Side-chain replacements in a minibinder against a DUF1059 protein

The target was a DUF1059 domain-containing protein from Chloroflexota.

Target sequence: MVRFARCNSLLSLALDASGKGCRYVAKGDDDDAVVKDMSEHLTSVHQVDPGIMKFNILASTRTHNS

Starting binder sequence: SNEENNAGKIAMLNSPAKRQAMIRRRKAIIRNLKAHIRRLKAMGASARIRRNVRLYRGVVAFDKRILRLLQLFAKGRGSRDEVRAAF

Predicted structure:
């Protein structure tokens, strides 16, 4: 089972290097893996504190259906 | 537990008490984000701080839209599909 969260669903104003909406997708086998993946992305790419956003990450997490 | 969380979100829409808990939790998240924005602004107005404030304001705006949909659904005025899609 694959859980995922889209950065743009969380940070709708976040931009990639080309100025387009961020298309990053965090993935994992469970919610903790998704939180870890997204937290690393938020910190390294957008320089935002992921701790304050943990619930938002969890709330945006969905199960992948083909 | 992920499938239970998804089913739990749908079941909460059908329970008045659980809907109110969702509303209270979303209000708390909005308060915490606004407090974080105020703390960032107190640290200065660097380009990094201004960018972070803008990003967090977007999250607050989204959370406010979710809160409004939950409140409308609790009053029987919102569509269930719109609330589900937002989650």
């Amino acid at each position: 089972m694959v859980r995922f969260a889209r950065c743009n669903s969380l940070l709708s104003l976040a931009l990639d290097a080309s100025g387009k909406g961020c298309r990053y997708v965090a993935k994992g086998d469970d919610d903790d893996a998704v939180v870890k993946d997204m937290s690393e992305h938020l910190t390294s790419v957008h320089q935002v504190d992921p701790g304050i956003m943990k619930f938002n990450i969890l709330a945006s997490t969905r199960t992948h259906n083909s | 537990s992920n499938e239970e969380n998804n089913a739990g979100k749908i079941a909460m829409l059908n329970s008045p008490a659980k809907r109110q808990a969702m509303i209270r939790r979303r209000k708390a998240i909005i308060r915490n984000l606004k407090a974080h924005i105020r703390r960032l602004k107190a640290m200065g107005a660097s380009a990094r701080i201004r960018r972070n404030v803008r990003l967090y304001r977007g999250v607050v705006a989204f959370d406010k839209r979710i809160l409004r949909l939950l409140q409308l659904f609790a009053k029987g005025r919102g569509s269930r599909d719109e609330v589900r899609a937002a989650f």

None of these binders was made or assayed, so every structure and binding effect here is a computed prediction.

The first variant was Asn2Glu + Tyr56Arg. The binder's Asn2, in a loop, had no stable target contact, while Tyr56 on helix 3 lay against target Ile52 and Met53 and hydrogen-bonded to the Asp49 backbone. Next to the starting design, this variant was predicted to bind far worse. No reliable bound arrangement emerged, plausibly because a charged arginine suited that hydrophobic patch poorly. The start remained the incumbent, meaning the best design so far.

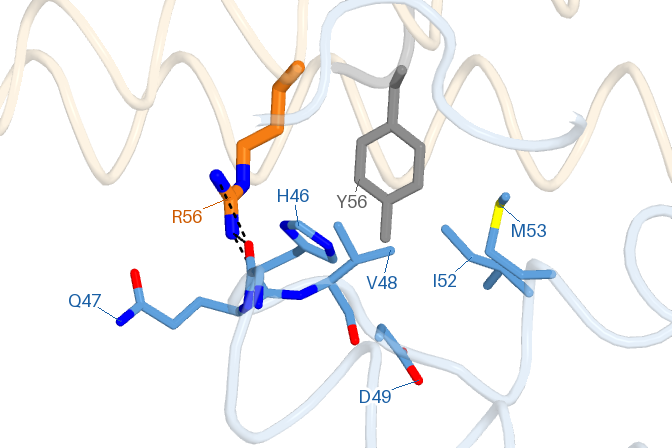
Tyr56Arg near target Val48, Asp49, Ile52 and Met53, with the old side chain gray, the new one orange and target residues blue. Throughout, dashed lines are the polar contacts of just the one model drawn; the discussion ignores those that don't recur across predictions.

Leu55Asn + Tyr56Leu changed two neighbors on helix 3. Leu55 had rested on target Leu13 and Ala14, and Tyr56 on Ile52 and Met53. Predicted recognition of the target was far poorer, and the binder could not be placed with confidence. A polar amide at 55 and a smaller side chain at 56 could each have weakened the hydrophobic packing.

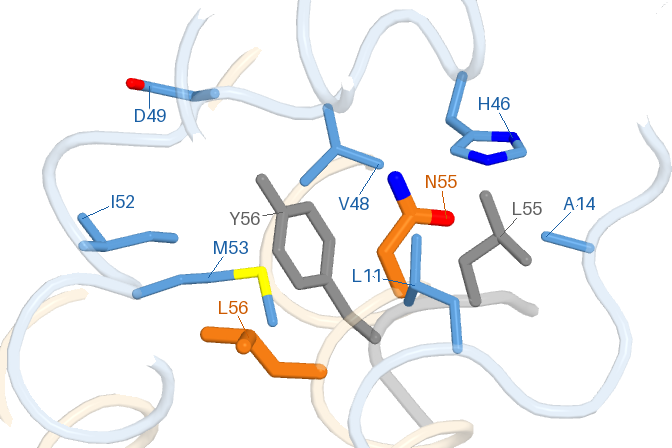
Leu55Asn + Tyr56Leu near target Leu11, Ala14, Ile52 and Met53.

Ile29Tyr replaced a helix 2 residue that sat against target Phe55. In silico, it lowered affinity for the target. The binding geometry became uncertain, but a likely explanation was that the tyrosine ring needed more room than the site offered.

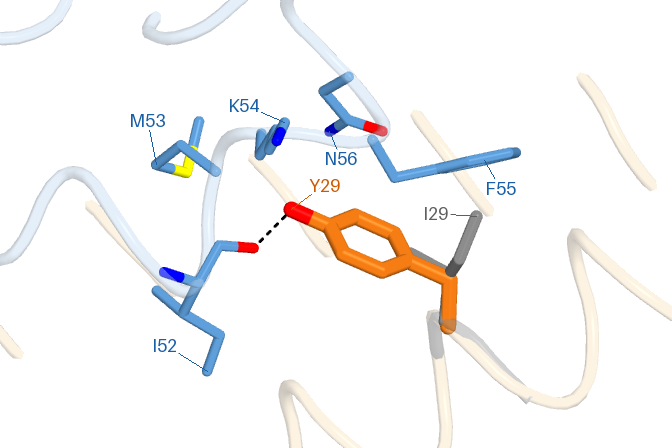
Ile29Tyr near target Ile52, Phe55 and Asn56.

Gly58Ala added a methyl group on helix 3, where glycine had only grazed target Leu13. With it swapped in, the design ended up a stronger predicted binder and became the incumbent. Ala58 packed against Leu13, binder Tyr56 gained contact with target Val48, and binder Arg51 stopped packing against target His46. The methyl probably filled a small gap, and alanine also favors a helix more than glycine does.

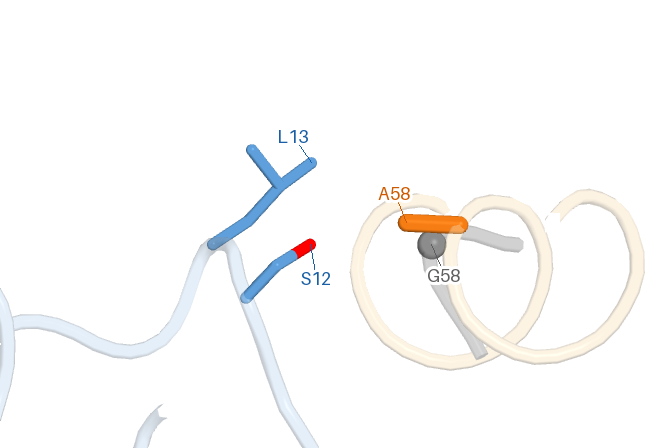
Gly58Ala beside target Ser12 and Leu13.

His36Phe + Leu55Ile altered the helix 2 histidine touching target Ile52 and the leucine touching target Leu13 and Ala14. What the pair did, basically, was sharply reduce predicted binding, leaving no dependable model of the complex. Phenylalanine may have been too bulky, or isoleucine's branch near the backbone may have fitted the leucine site badly; the two effects could not be separated.

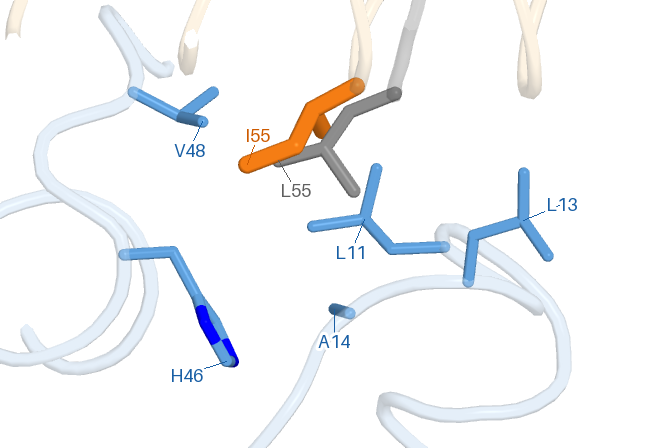
Leu55Ile near target Leu11, Leu13 and Ala14.

Ile29Asn put a small polar residue in place of the isoleucine against target Phe55. Compared with the incumbent, it bound better in the prediction and was carried forward. Asn29 kept the Phe55 contact and added a hydrogen bond to target Asn56. Binder Met22 also reached Phe55, while binder Arg51 lost a hydrogen bond to target Gln47. Unlike tyrosine, asparagine apparently fitted the space while satisfying a polar neighbor.

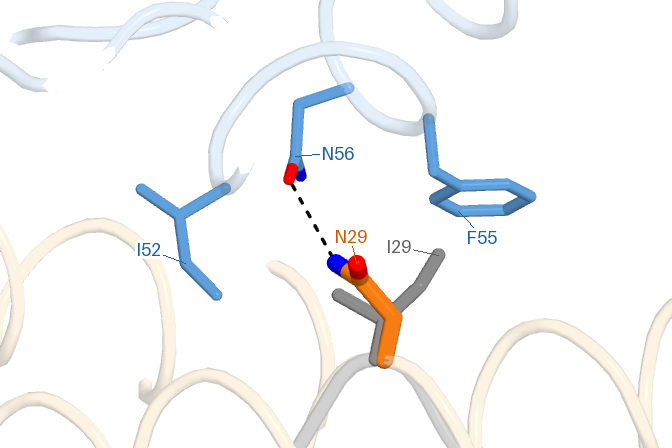
Ile29Asn near target Ile52, Phe55 and Asn56.

Next came Arg26Leu + Phe62Lys. Arg26 on helix 2 had leaned on target Phe55, and Phe62 on helix 3 had no lasting target contact. Modelled recognition was better, and both replacements were kept. Leu26 still touched Phe55, and Lys62 hydrogen-bonded to the backbone of target Ser9. Hydrogen bonds also formed from binder Lys9 to the target Ala59 backbone and from binder Arg51 to target Gln47. Leucine plausibly suited the aromatic ring and lysine supplied a donor that phenylalanine lacked, but neither was tried alone.

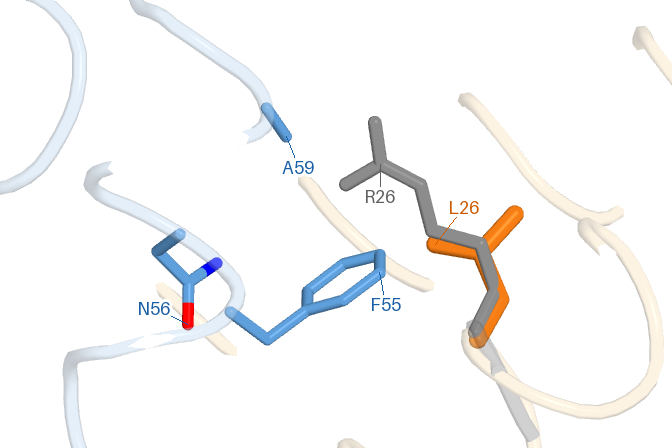
Arg26Leu near target Phe55, Asn56 and Ala59.

Arg51Met + Asp63Leu made two helix 3 positions hydrophobic. Arg51 had hydrogen-bonded to target Gln47 and the His46 backbone, and Asp63 to target Asn56. In silico, the pair greatly lowered affinity, and no convincing complex resulted. Neither new side chain could make those hydrogen bonds, so either loss might have been responsible.

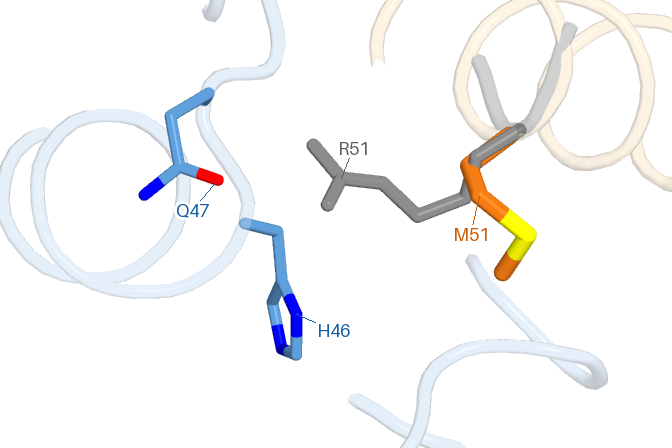
Arg51Met, laid onto the earlier design's pose, beside target His46 and Gln47.

In Asn5Glu + Tyr56Ile, the old helix 1 asparagine had touched target Arg62 and Thr63, while the tyrosine had covered target Val48, Ile52 and Met53 and bonded to the Asp49 backbone. With both swapped in, the design was predicted to bind much like the incumbent, which stayed. Glu5 formed a salt bridge with target Arg3 and still touched Arg62, Ile56 only brushed the three hydrophobic residues, and binder His36 gained contact with Asp49. The new contacts may have offset the lost packing, or this incumbent may have depended little on the tyrosine.

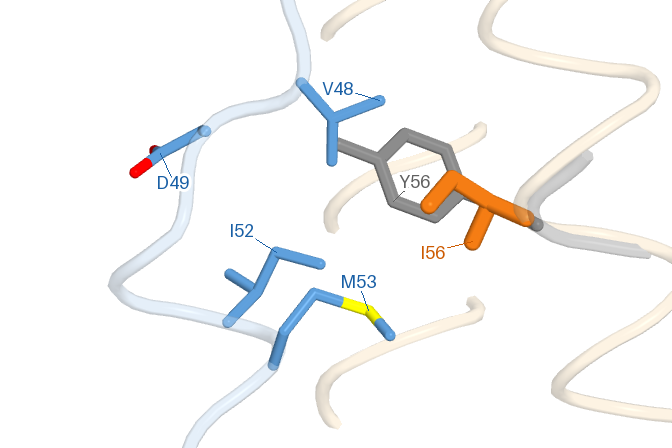
Tyr56Ile near target Val48, Asp49, Ile52 and Met53.

Arg51Ser shortened the side chain that bonded to target His46 and Gln47. What it did, basically, was leave predicted binding about where it was, and it was not kept. Ser51 had no persistent target contact, so the arginine's hydrogen bonds looked dispensable. That pointed to Asp63Leu as the likelier cause of the earlier drop, although methionine at 51 was never tried alone.

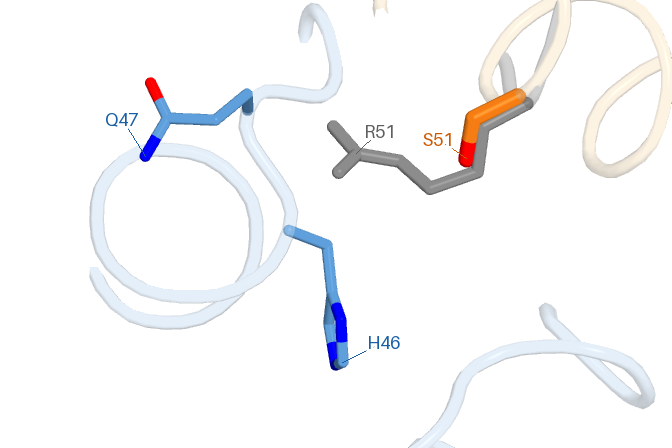
Arg51Ser beside target His46 and Gln47.

Gly8Asp + Arg84Ile changed positions on helices 1 and 4, neither in regular contact with the target. Next to the incumbent, this variant was predicted to bind better, and it took over. Asp8 formed a salt bridge with target Arg3, while Ile84 still made no stable contact. The charge pair was the more evident explanation, though a contribution from Ile84 could not be excluded.

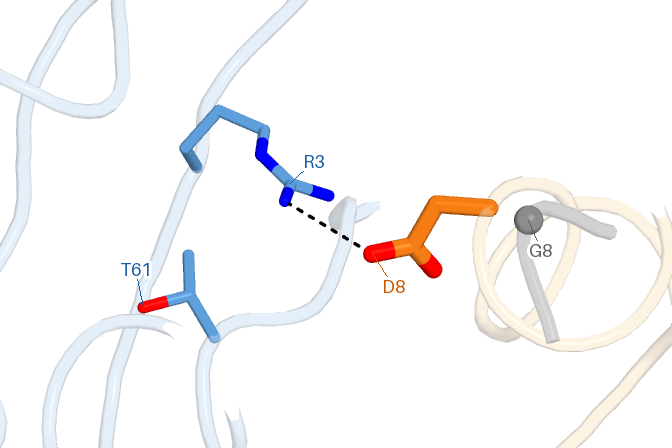
Gly8Asp near target Arg3 and Thr61.

Tyr56Arg + Lys62Asn replaced the tyrosine over target Val48, Ile52 and Met53 and the lysine bonded to the target Ser9 backbone. Computed recognition was far poorer, with no trustworthy placement of the binder. Both variants carrying Arg56 had now fared badly, which suggested that this patch disfavored a charge, although the shorter Asn62 may also have fallen short of Ser9.

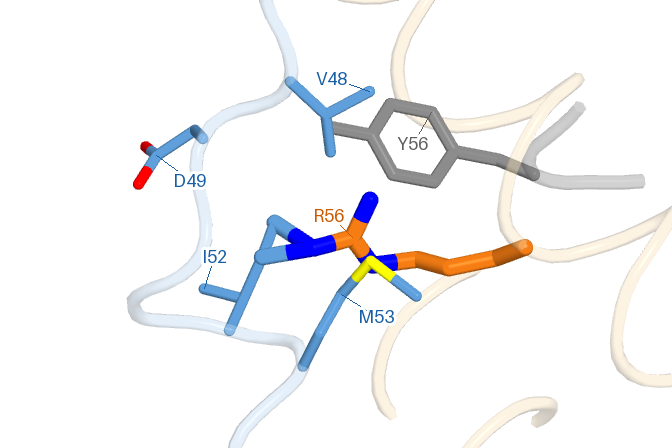
Tyr56Arg near target Val48, Asp49, Ile52 and Met53.

Asn32Lys changed a helix 2 residue in faint contact with target Ile52. In silico, it did not appreciably alter affinity, and the incumbent stood. Lys32 found no consistent partner, while binder Lys9 gained a hydrogen bond to the target Thr61 backbone. Position 32 seemed too peripheral to matter much.

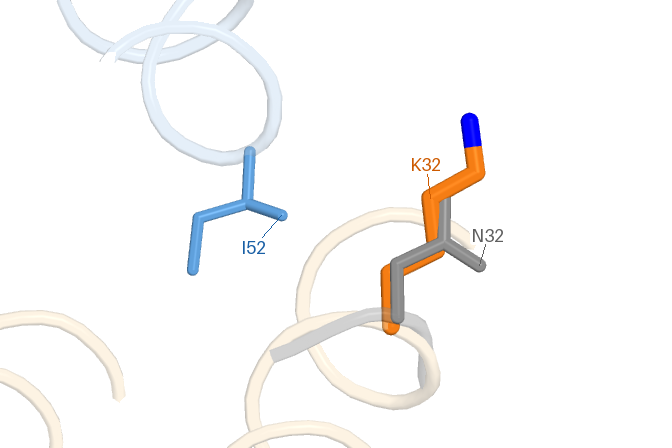
Asn32Lys beside target Ile52.

Asn5Glu + Asp8Glu placed two glutamates on helix 1. In the incumbent, Asn5 shared a backbone-to-backbone hydrogen bond with target Thr63, and Asp8 paired with target Arg3. With these swapped in, predicted binding ended up about the same, and neither was kept. Both interactions survived, and Glu5 added a salt bridge to target Arg62 and contact with Asn65. The extra charge pair may have gained little over interacting with water.

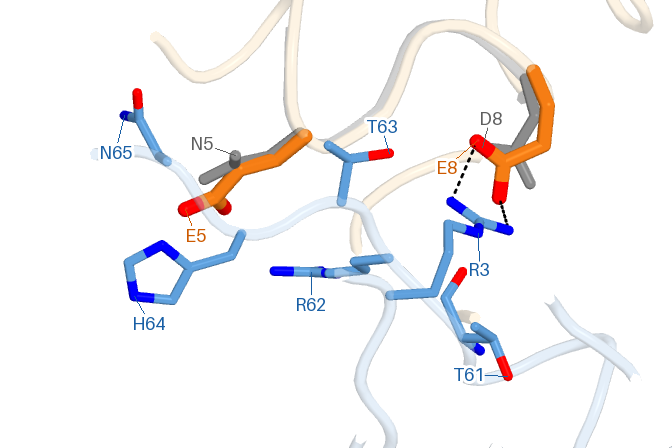
Asn5Glu + Asp8Glu near target Arg3, Arg62, Thr63 and Asn65.

Asn5Glu + Arg25Lys changed the same Thr63-bonded asparagine and a helix 2 arginine lying against target Phe55. In essence, the pair left predicted binding as it was, so the incumbent remained. Both contacts persisted, and binder Lys9 again bonded to the target Thr61 backbone. Presumably the main-chain bond needed no particular side chain, and lysine's hydrocarbon stem covered the ring much as arginine's had.

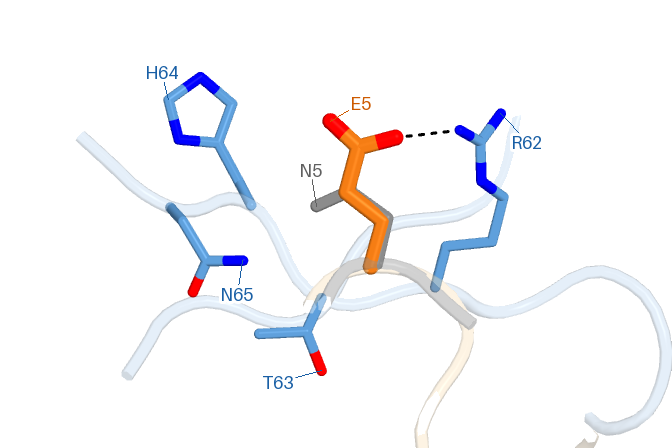
Asn5Glu near target Arg62, Thr63, His64 and Asn65.

His36Glu put an acid in place of the histidine against target Ile52. Beside the incumbent, it was predicted to bind about equally well and was not adopted. Glu36 still touched Ile52, while binder Tyr56 lost its hydrogen bond to the target Asp49 backbone. Neither the histidine ring nor that bond appeared essential.

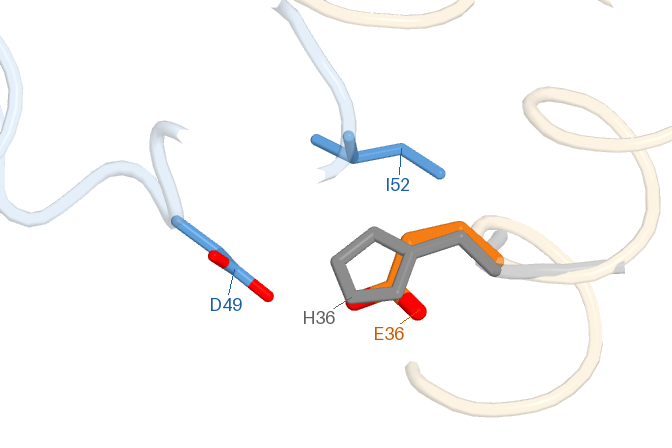
His36Glu near target Asp49 and Ile52.

Asn5Glu + Asn32Lys replaced the asparagine bonded to target Thr63 and the one skimming target Ile52. Predicted recognition was intact but no better, and the incumbent stayed. Glu5 kept the backbone bond, Lys32 now settled against Ile52, and binder Lys9 bonded to the target Thr61 backbone. The contacts did not explain why these additions brought no gain.

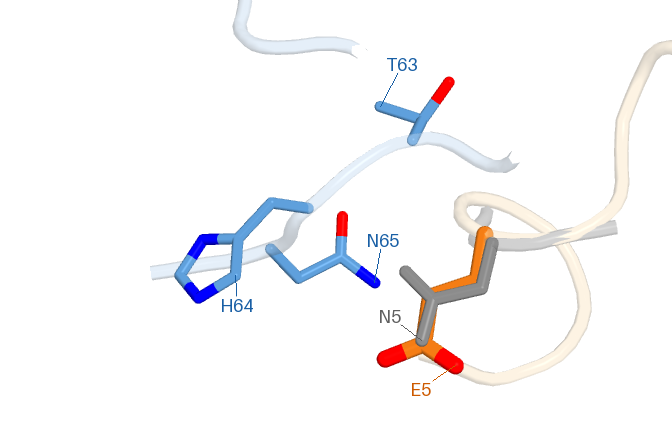
Asn5Glu near target Thr63, His64 and Asn65.

The best design overall carried Gly8Asp + Arg26Leu + Ile29Asn + Gly58Ala + Phe62Lys + Arg84Ile. It was predicted to bind far better than the start, with a confidently modelled interface.

Final binder sequence: SNEENNADKIAMLNSPAKRQAMIRRLKANIRNLKAHIRRLKAMGASARIRRNVRLYRAVVAKDKRILRLLQLFAKGRGSRDEVIAAF

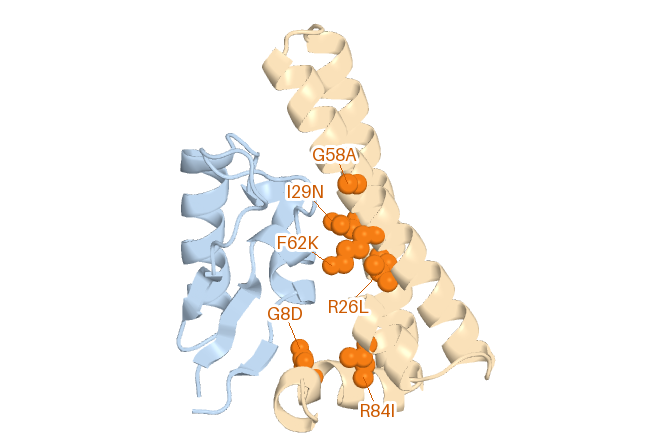
The whole final complex, with the target pale blue, the binder pale orange and the side chains that differ from the start as orange spheres.

Taken together, the predictions favored a hydrophobic center on binder helix 3: leucine at 55 against target Leu13 and Ala14, alanine rather than glycine at 58 against Leu13, and tyrosine at 56 over Val48, Ile52 and Met53, with binder Val59 also on Met53. On helix 2, they favored surrounding target Phe55 with the hydrocarbon portions of binder Met22, Arg25 and Leu26, plus a compact asparagine at 29 that also bonded to target Asn56. The preferred polar partners were binder Asp63 for that same Asn56, Lys62 for the target Ser9 backbone and an acid at 8 for target Arg3, though each was assessed only in double replacements.

Binder positions 5, 25, 32, 36 and 51 accepted other polar residues with little predicted change. The predictions argued against a bulky ring at 29 and, on the evidence of pairs only, against arginine at 56, replacing Leu55 or making position 63 hydrophobic. Phenylalanine at 36, leucine at 56 and asparagine at 62 also remained suspect, since each appeared only in a pair predicted to bind far worse.